# A minibinder against FliW, mutation by mutation

The starting design is a 64-residue minibinder that lays two helices and a short strand against flagellar assembly factor FliW from Sulfobacillus.

Target sequence: MMTQNTIRTRFHGEITIVDHDILVMDYPILGFANHKEFILLPHRSDSPFLYLQSITDPTLAFIVIDPYTFDATYTVPANELPDLGNQETWAILCICTVTHSATGALKATVNLKSPLIINRETRHGGQFVLSLPYSYQYPLIGEDTTNAGTEPKNR

Starting binder: MRKAEIIEEILYLFRRRMSREELRKALEDLVKRLKKALEEEGVEIEEDEELTFSPIFRLRRFRR

Computed backbone of the complex, before any changes:
């Protein structure tokens, strides 16, 4: 019998969750060490964007994306992260910053330097700073769309 | 029903590439939904306001 709980979220109302839905950030998200328990919610079934929603703070959510969506060569070397189990069981997600400007322009950057790595089987993981020369603010969608064609940076 | 049972399906679903145009449309839809949620809380959003989402919602007021 699964235990079910209801949590409140600012952007999704009340949500019923079970313990298996909970992701635990043993390696906390930088600046949010007091928030270790999250759930992952889809924005929409056909969208690459997801919400990493705190189960205890209704107002705290991160917008995240799997970097494979726009860069199939993005890599997290397993030897930098020895405590996360088999690399085959990892989910890799990157935090997005999304701005809708006063002029109506849409901008999004992705933190490729400090991905979230979650072991799908244990549901534990966290945020890690990679030694590879990725950007903290990779321009996924730019205010200057004509200049947004820059290829994703790799090493 | 449950909205959170998705991590394995998400990994499989998101293992495809998406074009910048597809990403832009998905992001526009996301922003539209977030704006609607704020309006339902009674937050008034002016057309000339800048909204930043990550990790905590913040309005930056900028007027022409």
């Amino acid at each position: 019998m699964m235990t079910q709980n209801t949590i409140r979220t600012r952007f999704h109302g009340e949500i019923t969750i079970v313990d298996h839905d909970i992701l635990v950030m043993d390696y906390p998200i930088l600046g949010f060490a007091n928030h270790k328990e999250f759930i992952l919610l889809p924005h929409r079934s056909d969208s690459p964007f997801l919400y990493l929603q705190s189960i205890t703070d209704p107002t705290l959510a991160f917008i995240v994306i799997d970097p494979y969506t726009f860069d199939a060569t993005y890599t997290v070397p397993a030897n930098e992260l020895p405590d996360l189990g088999n690399q085959e069981t990892w989910a890799i997600l990157c935090i997005c910053t999304v701005t809708h400007s006063a002029t109506g322009a849409l901008k999004a950057t992705v933190n490729l330097k400090s991905p979230l790595i979650i072991n799908r089987e244990t549901r534990h993981g966290g945020q890690f700073v990679l030694s590879l020369p990725y950007s903290y603010q990779y321009p996924l969608i730019g205010e200057d769309t004509t200049n947004a064609g820059t290829e994703p940076k790799n090493r | 029903m449950r909205k959170a049972e998705i991590i394995e399906e998400i990994l499989y679903l998101f293992r495809r590439r998406m074009s910048r145009e597809e990403l832009r449309k998905a992001l526009e839809d996301l922003v539209k939904r977030l704006k609607k949620a704020l309006e339902e809380e009674g937050v008034e959003i002016e057309e000339d306001e800048e909204l930043t989402f990550s990790p905590i919602f913040r309005l930056r007021r900028f007027r022409r």

On the binder's first helix, I6, I7 and I10 meet target L40 and L50, while the following loop pairs R15 with target D66. The second helix sets L27, L30 and L34 against a hydrophobic surface including target F11, F49 and I63. The strand joins backbones with target V98 and H100 through F53 and L51. All structures here are modeled, so every effect on binding is a prediction rather than a measurement.

## Round 1: I10V+R16K

The predicted effect of I10V+R16K on binding is neutral. The smaller valine still reaches target L50, and lysine, like arginine, only grazes target Y68 and T69. The starting design remains the current lead.

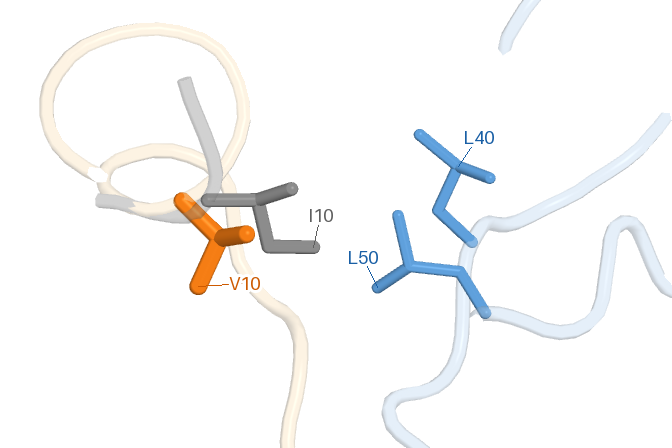
I10V beside target L40 and L50, with the old side chain gray, the new one orange and target residues blue. Throughout, dashed lines are the polar contacts of just the one model drawn; a bond that most other predictions lack is treated as absent in the text.

## Round 2: F14H+F53V

As for F14H+F53V, the binder is predicted to bind about as well as before, and neither mutation is kept. Position 14 has no lasting contact either way. V53 loses the backbone hydrogen bond and most of the packing with target V98; a new bond from binder R58 to target T59 may compensate.

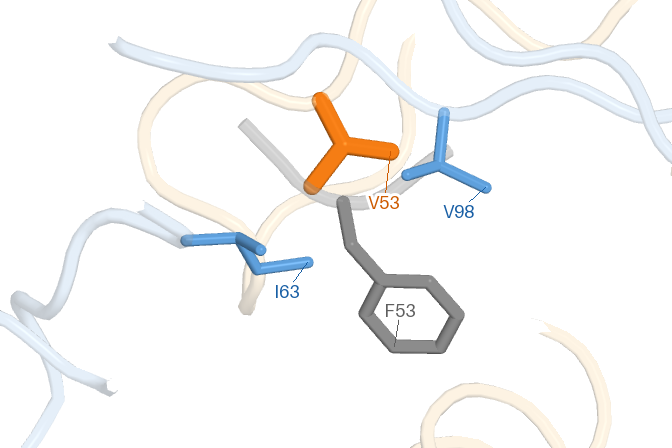
F53V with target I63 and V98.

## Round 3: E28L+F57I

The binder with E28L+F57I is a comparable predicted hit to the current lead, which stays. Leucine rests against target L106 as glutamate does, and position 57 remains at the fringe near target R10. Extra hydrophobicity at 28 apparently finds nothing new to cover.

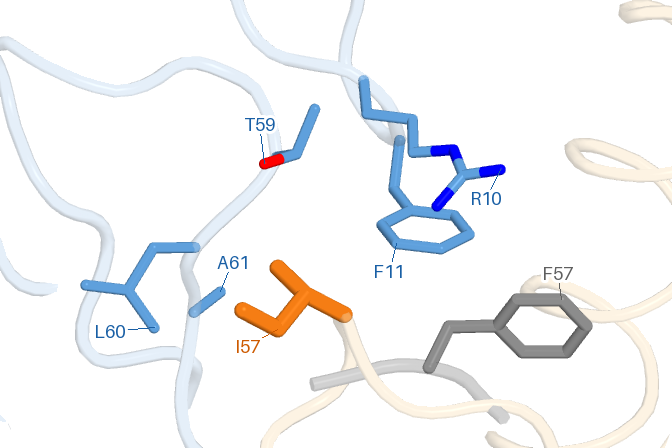
F57I near target R10, F11 and T59.

## Round 4: R24K+L34M

The modeled outcome of R24K+L34M is a complex of about unchanged stability. Lysine preserves the contact with target I141. Flexible methionine keeps target F11 and Y51 and also reaches I63, but binder S54 loses its bond to target C96. The pair is set aside.

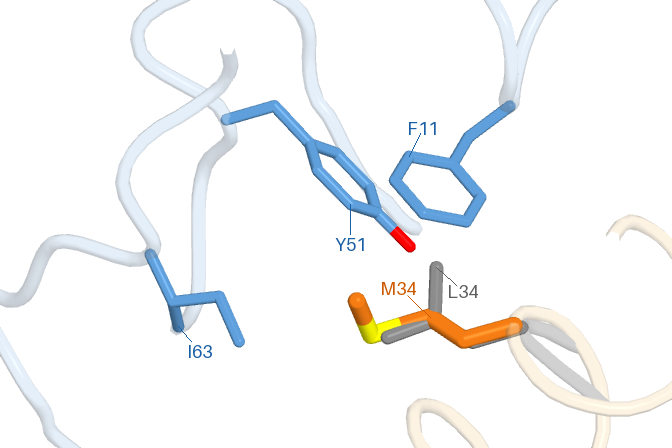
L34M among target F11, Y51 and I63.

## Round 5: R16N+L51K

The computed effect of R16N+L51K on binding is negative, so both are dropped. Position 16 is marginal before and after. K51 loses the backbone bond to target H100, and neighboring binder residues slip from target T97 and T99. A loosened strand is a plausible cause, though neither mutation is tested alone.

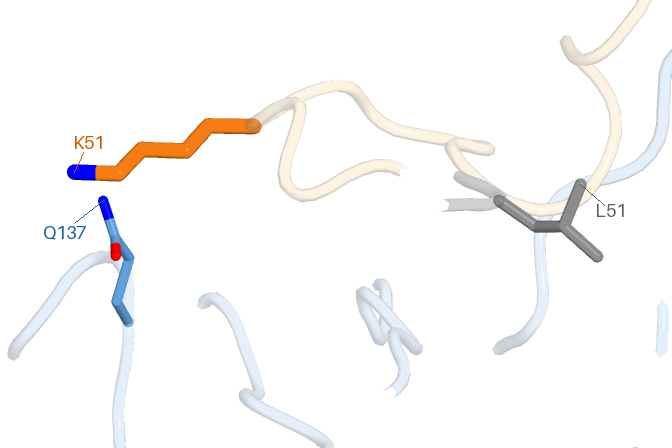
L51K with target Q137, the old binder overlaid on the new pose.

## Round 6: M18A+I56Y

With M18A+I56Y, the binder is predicted to bind better. Alanine gives up methionine's packing against target P48 and T69 but keeps the backbone bond to T69. Where I56 has no stable partner, tyrosine lies against target F32 and L60. Nearby, binder F53 gains target F11 and I63, and binder T52 bonds to target T99.

An aromatic ring covering a hydrophobic patch could explain the gain, although the mutations are not separated. This design becomes the current lead.

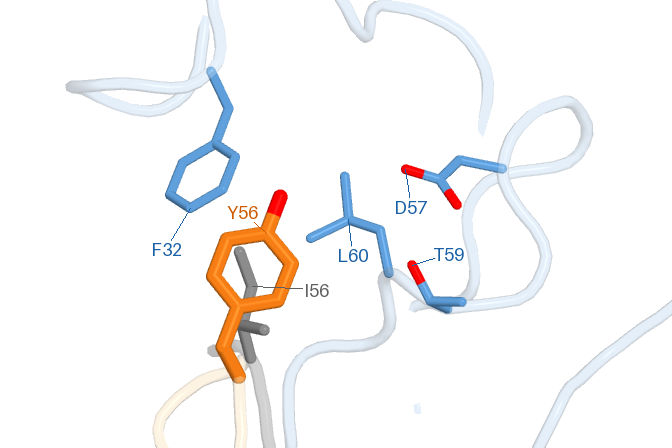
I56Y with target F32, D57, T59 and L60.

## Round 7: R15E+L51Q

The binder with R15E+L51Q is a weaker predicted hit than the current lead and is discarded. E15 still touches target Y68 but loses the salt bridge to target D66, whose charge it now shares. Q51 retains the backbone bond to target H100, so charge reversal seems the likelier cause, without clearing position 51.

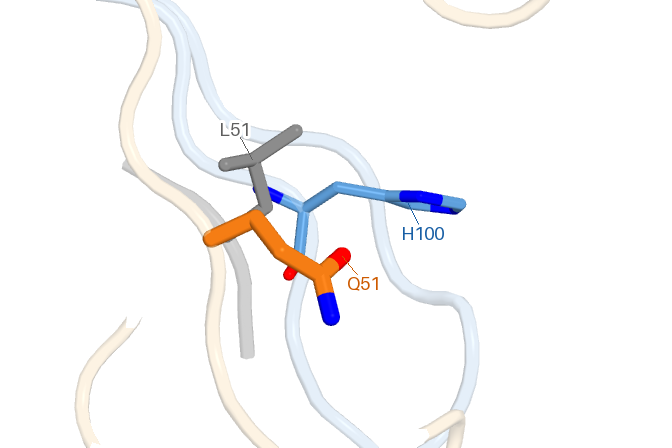
L51Q beside target H100.

## Round 8: M1H+E8K

In the model, M1H+E8K leaves the complex about as stable. H1 lets go of target I15, and K8 cannot maintain glutamate's salt bridge with target R123. That bridge appears dispensable, or is offset by a regained bond from binder R20 to target Y138. The current lead stands.

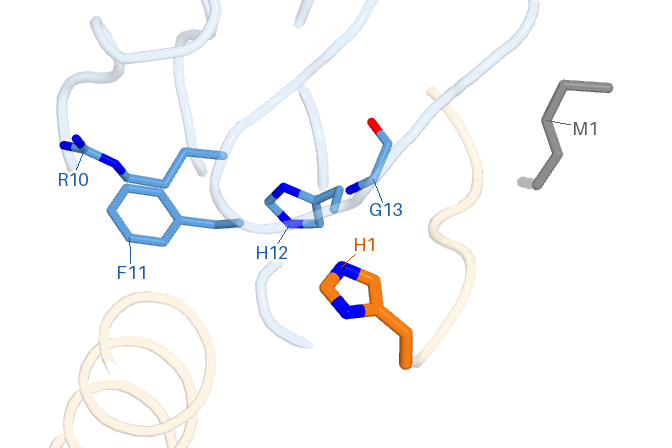
M1H near target H12 and G13, the old binder overlaid on the new pose.

## Round 9: M1V+L27W

The expected effect of M1V+L27W on binding is negative, and the pair is dropped. V1 only brushes target I15. Tryptophan trades target L106 for I63, C96 and T97, while binder V31, E50 and T52 lose contacts with target H100 or T99. The bulky ring may be crowding the adjacent strand pairing.

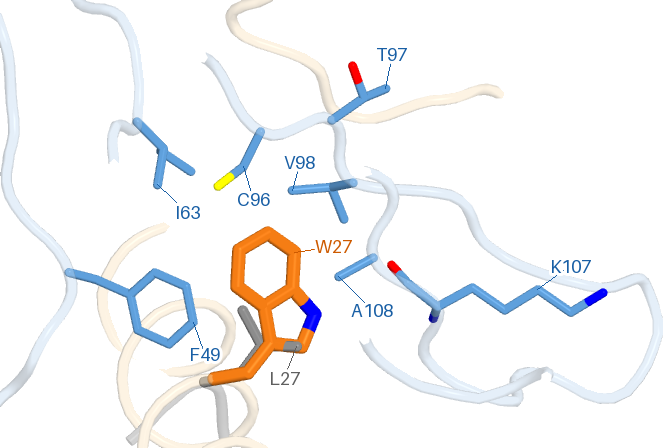
L27W among target F49, I63, C96, V98 and A108.

## Round 10: M1E+L27I

As for M1E+L27I, predicted binding ends up about where it was, and the current lead stays. E1 has no persistent contact. Isoleucine holds target F49, A108 and I141 while losing V98 and L106, suggesting that a leucine-sized hydrophobe is enough here.

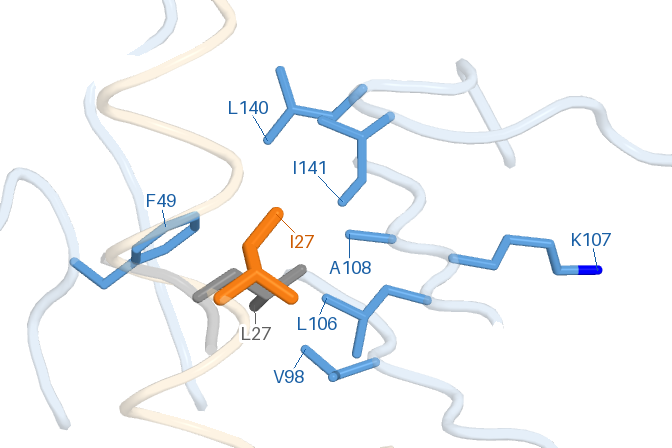
L27I among target F49, V98, A108 and I141.

## Round 11: R24Y+L34M

The binder with R24Y+L34M is computed to be a comparable hit to the current lead. Tyrosine adds target L106 to I141, and methionine adds target I63 to F11. Binder F57 and F62 lose contacts, which may cancel the extra packing. Neither mutation carries forward.

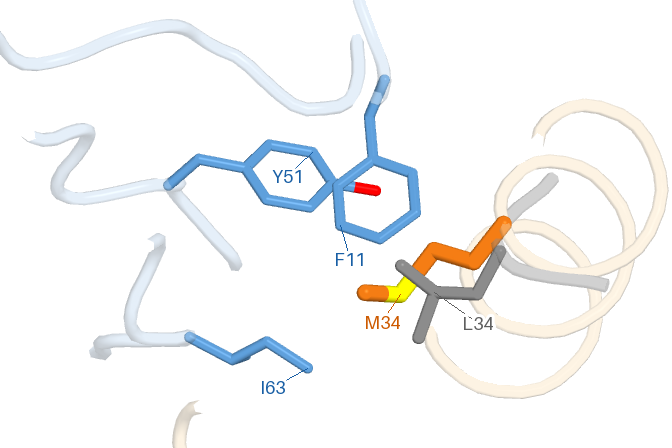
L34M with target F11, Y51 and I63.

## Round 12: K3R+A26S

The predicted outcome of K3R+A26S is essentially unchanged stability of the complex. Position 3 shifts from target T16 to L41, while serine, nearly as small as alanine, still fits against target F49. The current lead is retained.

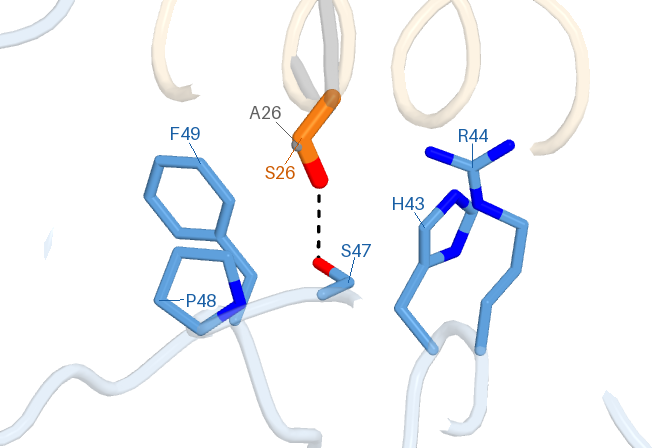
A26S near target H43, S47, P48 and F49.

## Round 13: K3P+I10T

The predicted effect of K3P+I10T on binding is positive. Proline leaves target T16 and nestles against target D21 and I39. Binder R2 gains a salt bridge to target D21, and the backbone of binder A4 bonds to target R123. Position 10 has no steady partner in either design.

Proline suits a helix's first turn and may settle this end against the target, though its share is not isolated. Both mutations enter the current lead.

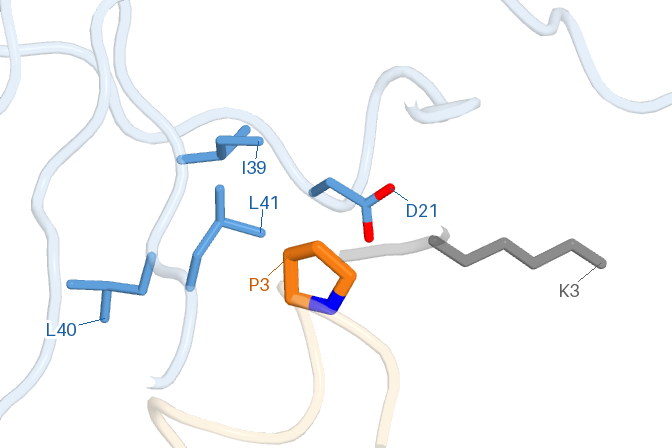
K3P with target D21, I39, L40 and L41, the old binder overlaid on the new pose.

## Round 14: A18R+F53H

With A18R+F53H, the binder is predicted to bind far worse, and both are discarded. Arginine keeps the backbone bond to target T69 and adds target D46 and P48. The more polar histidine abandons target F11, I63 and V98 for T59 and L60. Binder L51 switches its backbone partner from target H100 to V98, so a slipped strand register may underlie the loss.

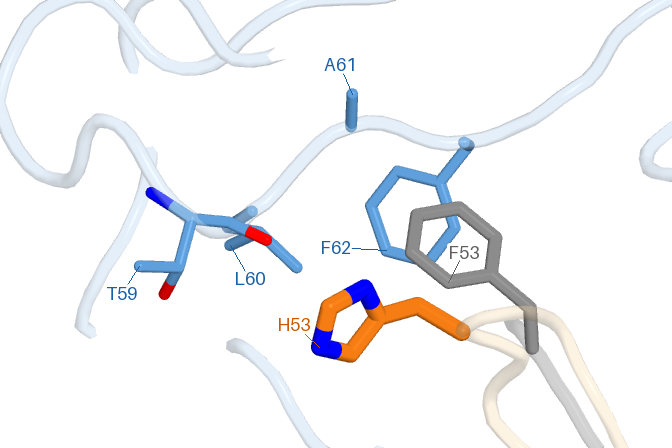
F53H near target T59, L60, A61 and F62, the old binder overlaid on the new pose.

## Round 15: R17V+P55I

The binder with R17V+P55I is a weaker modeled hit than the current lead, which stays. Valine cannot reproduce arginine's hydrogen bonds to the backbone of target Y68 and T69. I55 keeps target F32 and F62 but loses L60, along with proline's rigidity. Either change could be responsible.

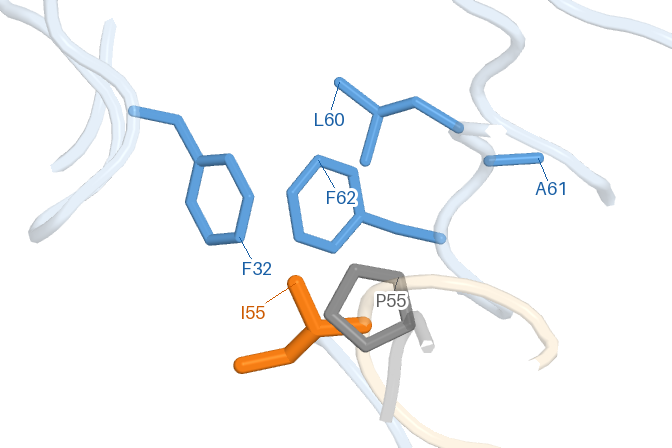
P55I beside target F32, L60 and F62.

## Round 16: A4S+S54D

A4S+S54D is predicted to destabilize the complex and is not kept. S4 preserves alanine's contacts and adds a hydrogen bond to target D21. D54 loses both the hydrogen bond and the packing with target T97, perhaps because a larger, charged group fits poorly there.

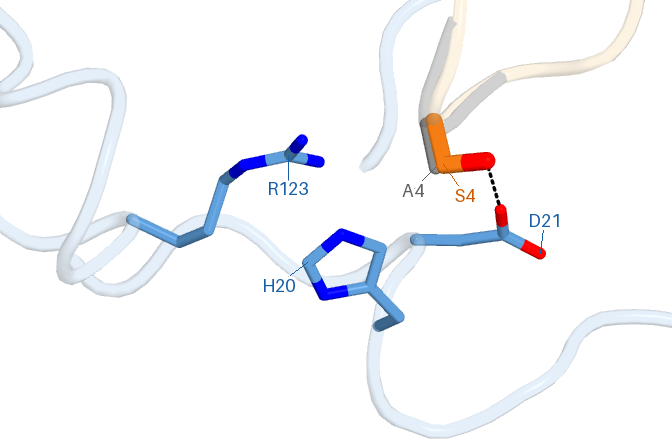
A4S with target H20, D21 and R123.

## Round 17: R15W+L30S

The computed effect of R15W+L30S on binding is strongly negative, and the pair is dropped. Tryptophan forfeits the salt bridge to target D66 and the contact with target Y68. Serine hydrogen-bonds to target H43 but no longer reaches target F49 or I63. Losing a charge pair and hydrophobic packing together probably accounts for the size of the drop.

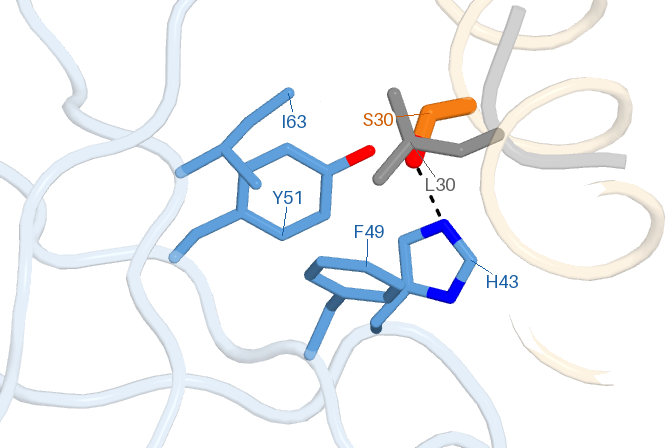
L30S among target H43, F49, Y51 and I63.

## Round 18: A4S+R33N

As for A4S+R33N, the binder is expected to bind about as well as before, so the current lead stands. S4 again bonds to target D21, while the shorter N33 loses arginine's bond to the backbone of target H43. Tolerance of A4S here points toward S54D as the liability in round 16.

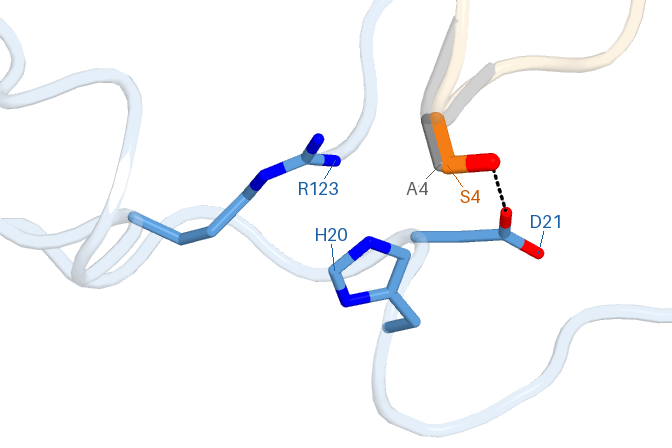
A4S beside target H20, D21 and R123.

## Round 19: I7Q+E41W

The binder with I7Q+E41W is a weaker predicted hit than the current lead and is set aside. Polar glutamine moves from target A91, I118 and R120 to L23 and L40, and binder A4 loses its bond to target R123. Tryptophan spreads over target R8, R10, P58 and T59 but sacrifices the salt bridge with R10. Either loss may matter.

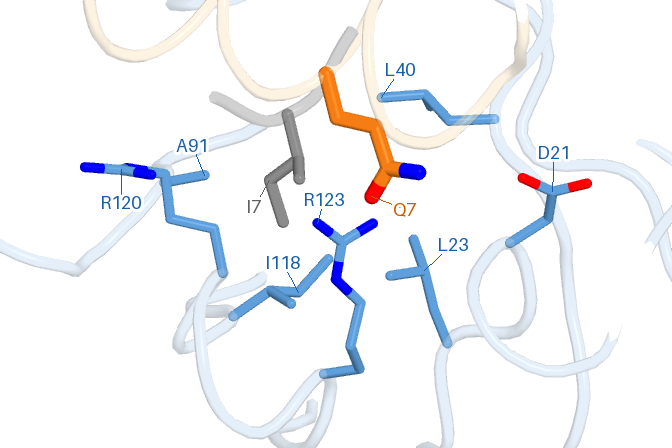
I7Q among target L23, L40, A91, I118 and R120.

## The resulting design: K3P+I10T+M18A+I56Y

The best design combines rounds 6 and 13. It is predicted to bind far better than the start, with a confidently modeled interface.

Final binder: MRPAEIIEETLYLFRRRASREELRKALEDLVKRLKKALEEEGVEIEEDEELTFSPYFRLRRFRR

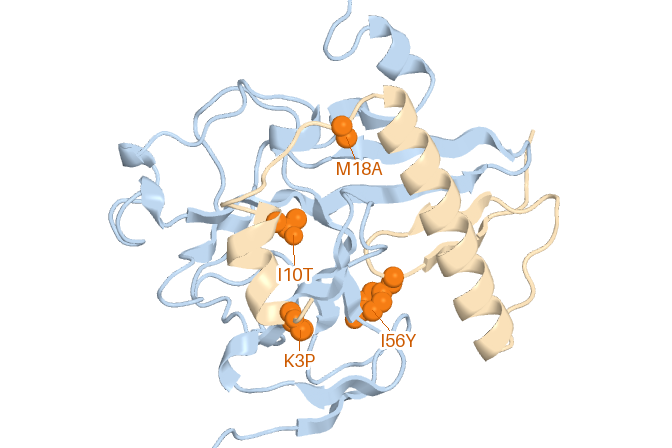
The whole final complex, with the target pale blue, the binder pale orange and side chains that differ from the start as orange spheres.

## What FliW wants from a binder

Because the mutations come in pairs, preferences at single positions are inferences. The predictions favor medium-sized hydrophobic side chains at binder 27 and 30, facing target F49, and at binder 7, facing target A91 and I118. They favor P3 at the start of the first helix, accompanied by T10. In the following loop, R15 supplies a positive charge for target D66 and R17 donates hydrogen bonds to the target backbone, while alanine suffices at 18.

The predictions also favor a strand held in register with target V98 and H100, using L51 and F53, although valine is tolerated at 53. Beyond it, small polar S54 suits target T97, and P55 and aromatic Y56 cover target F32 and L60.

Changes to avoid, on these predictions, are great bulk at binder 27, polar replacements at 7, 30, 51 or 53, aspartate at 54, and loss of R15 or R17; replacing E41 or P55 is also suspect. Simply adding contacts, as at binder 24 and 34, brings no predicted gain.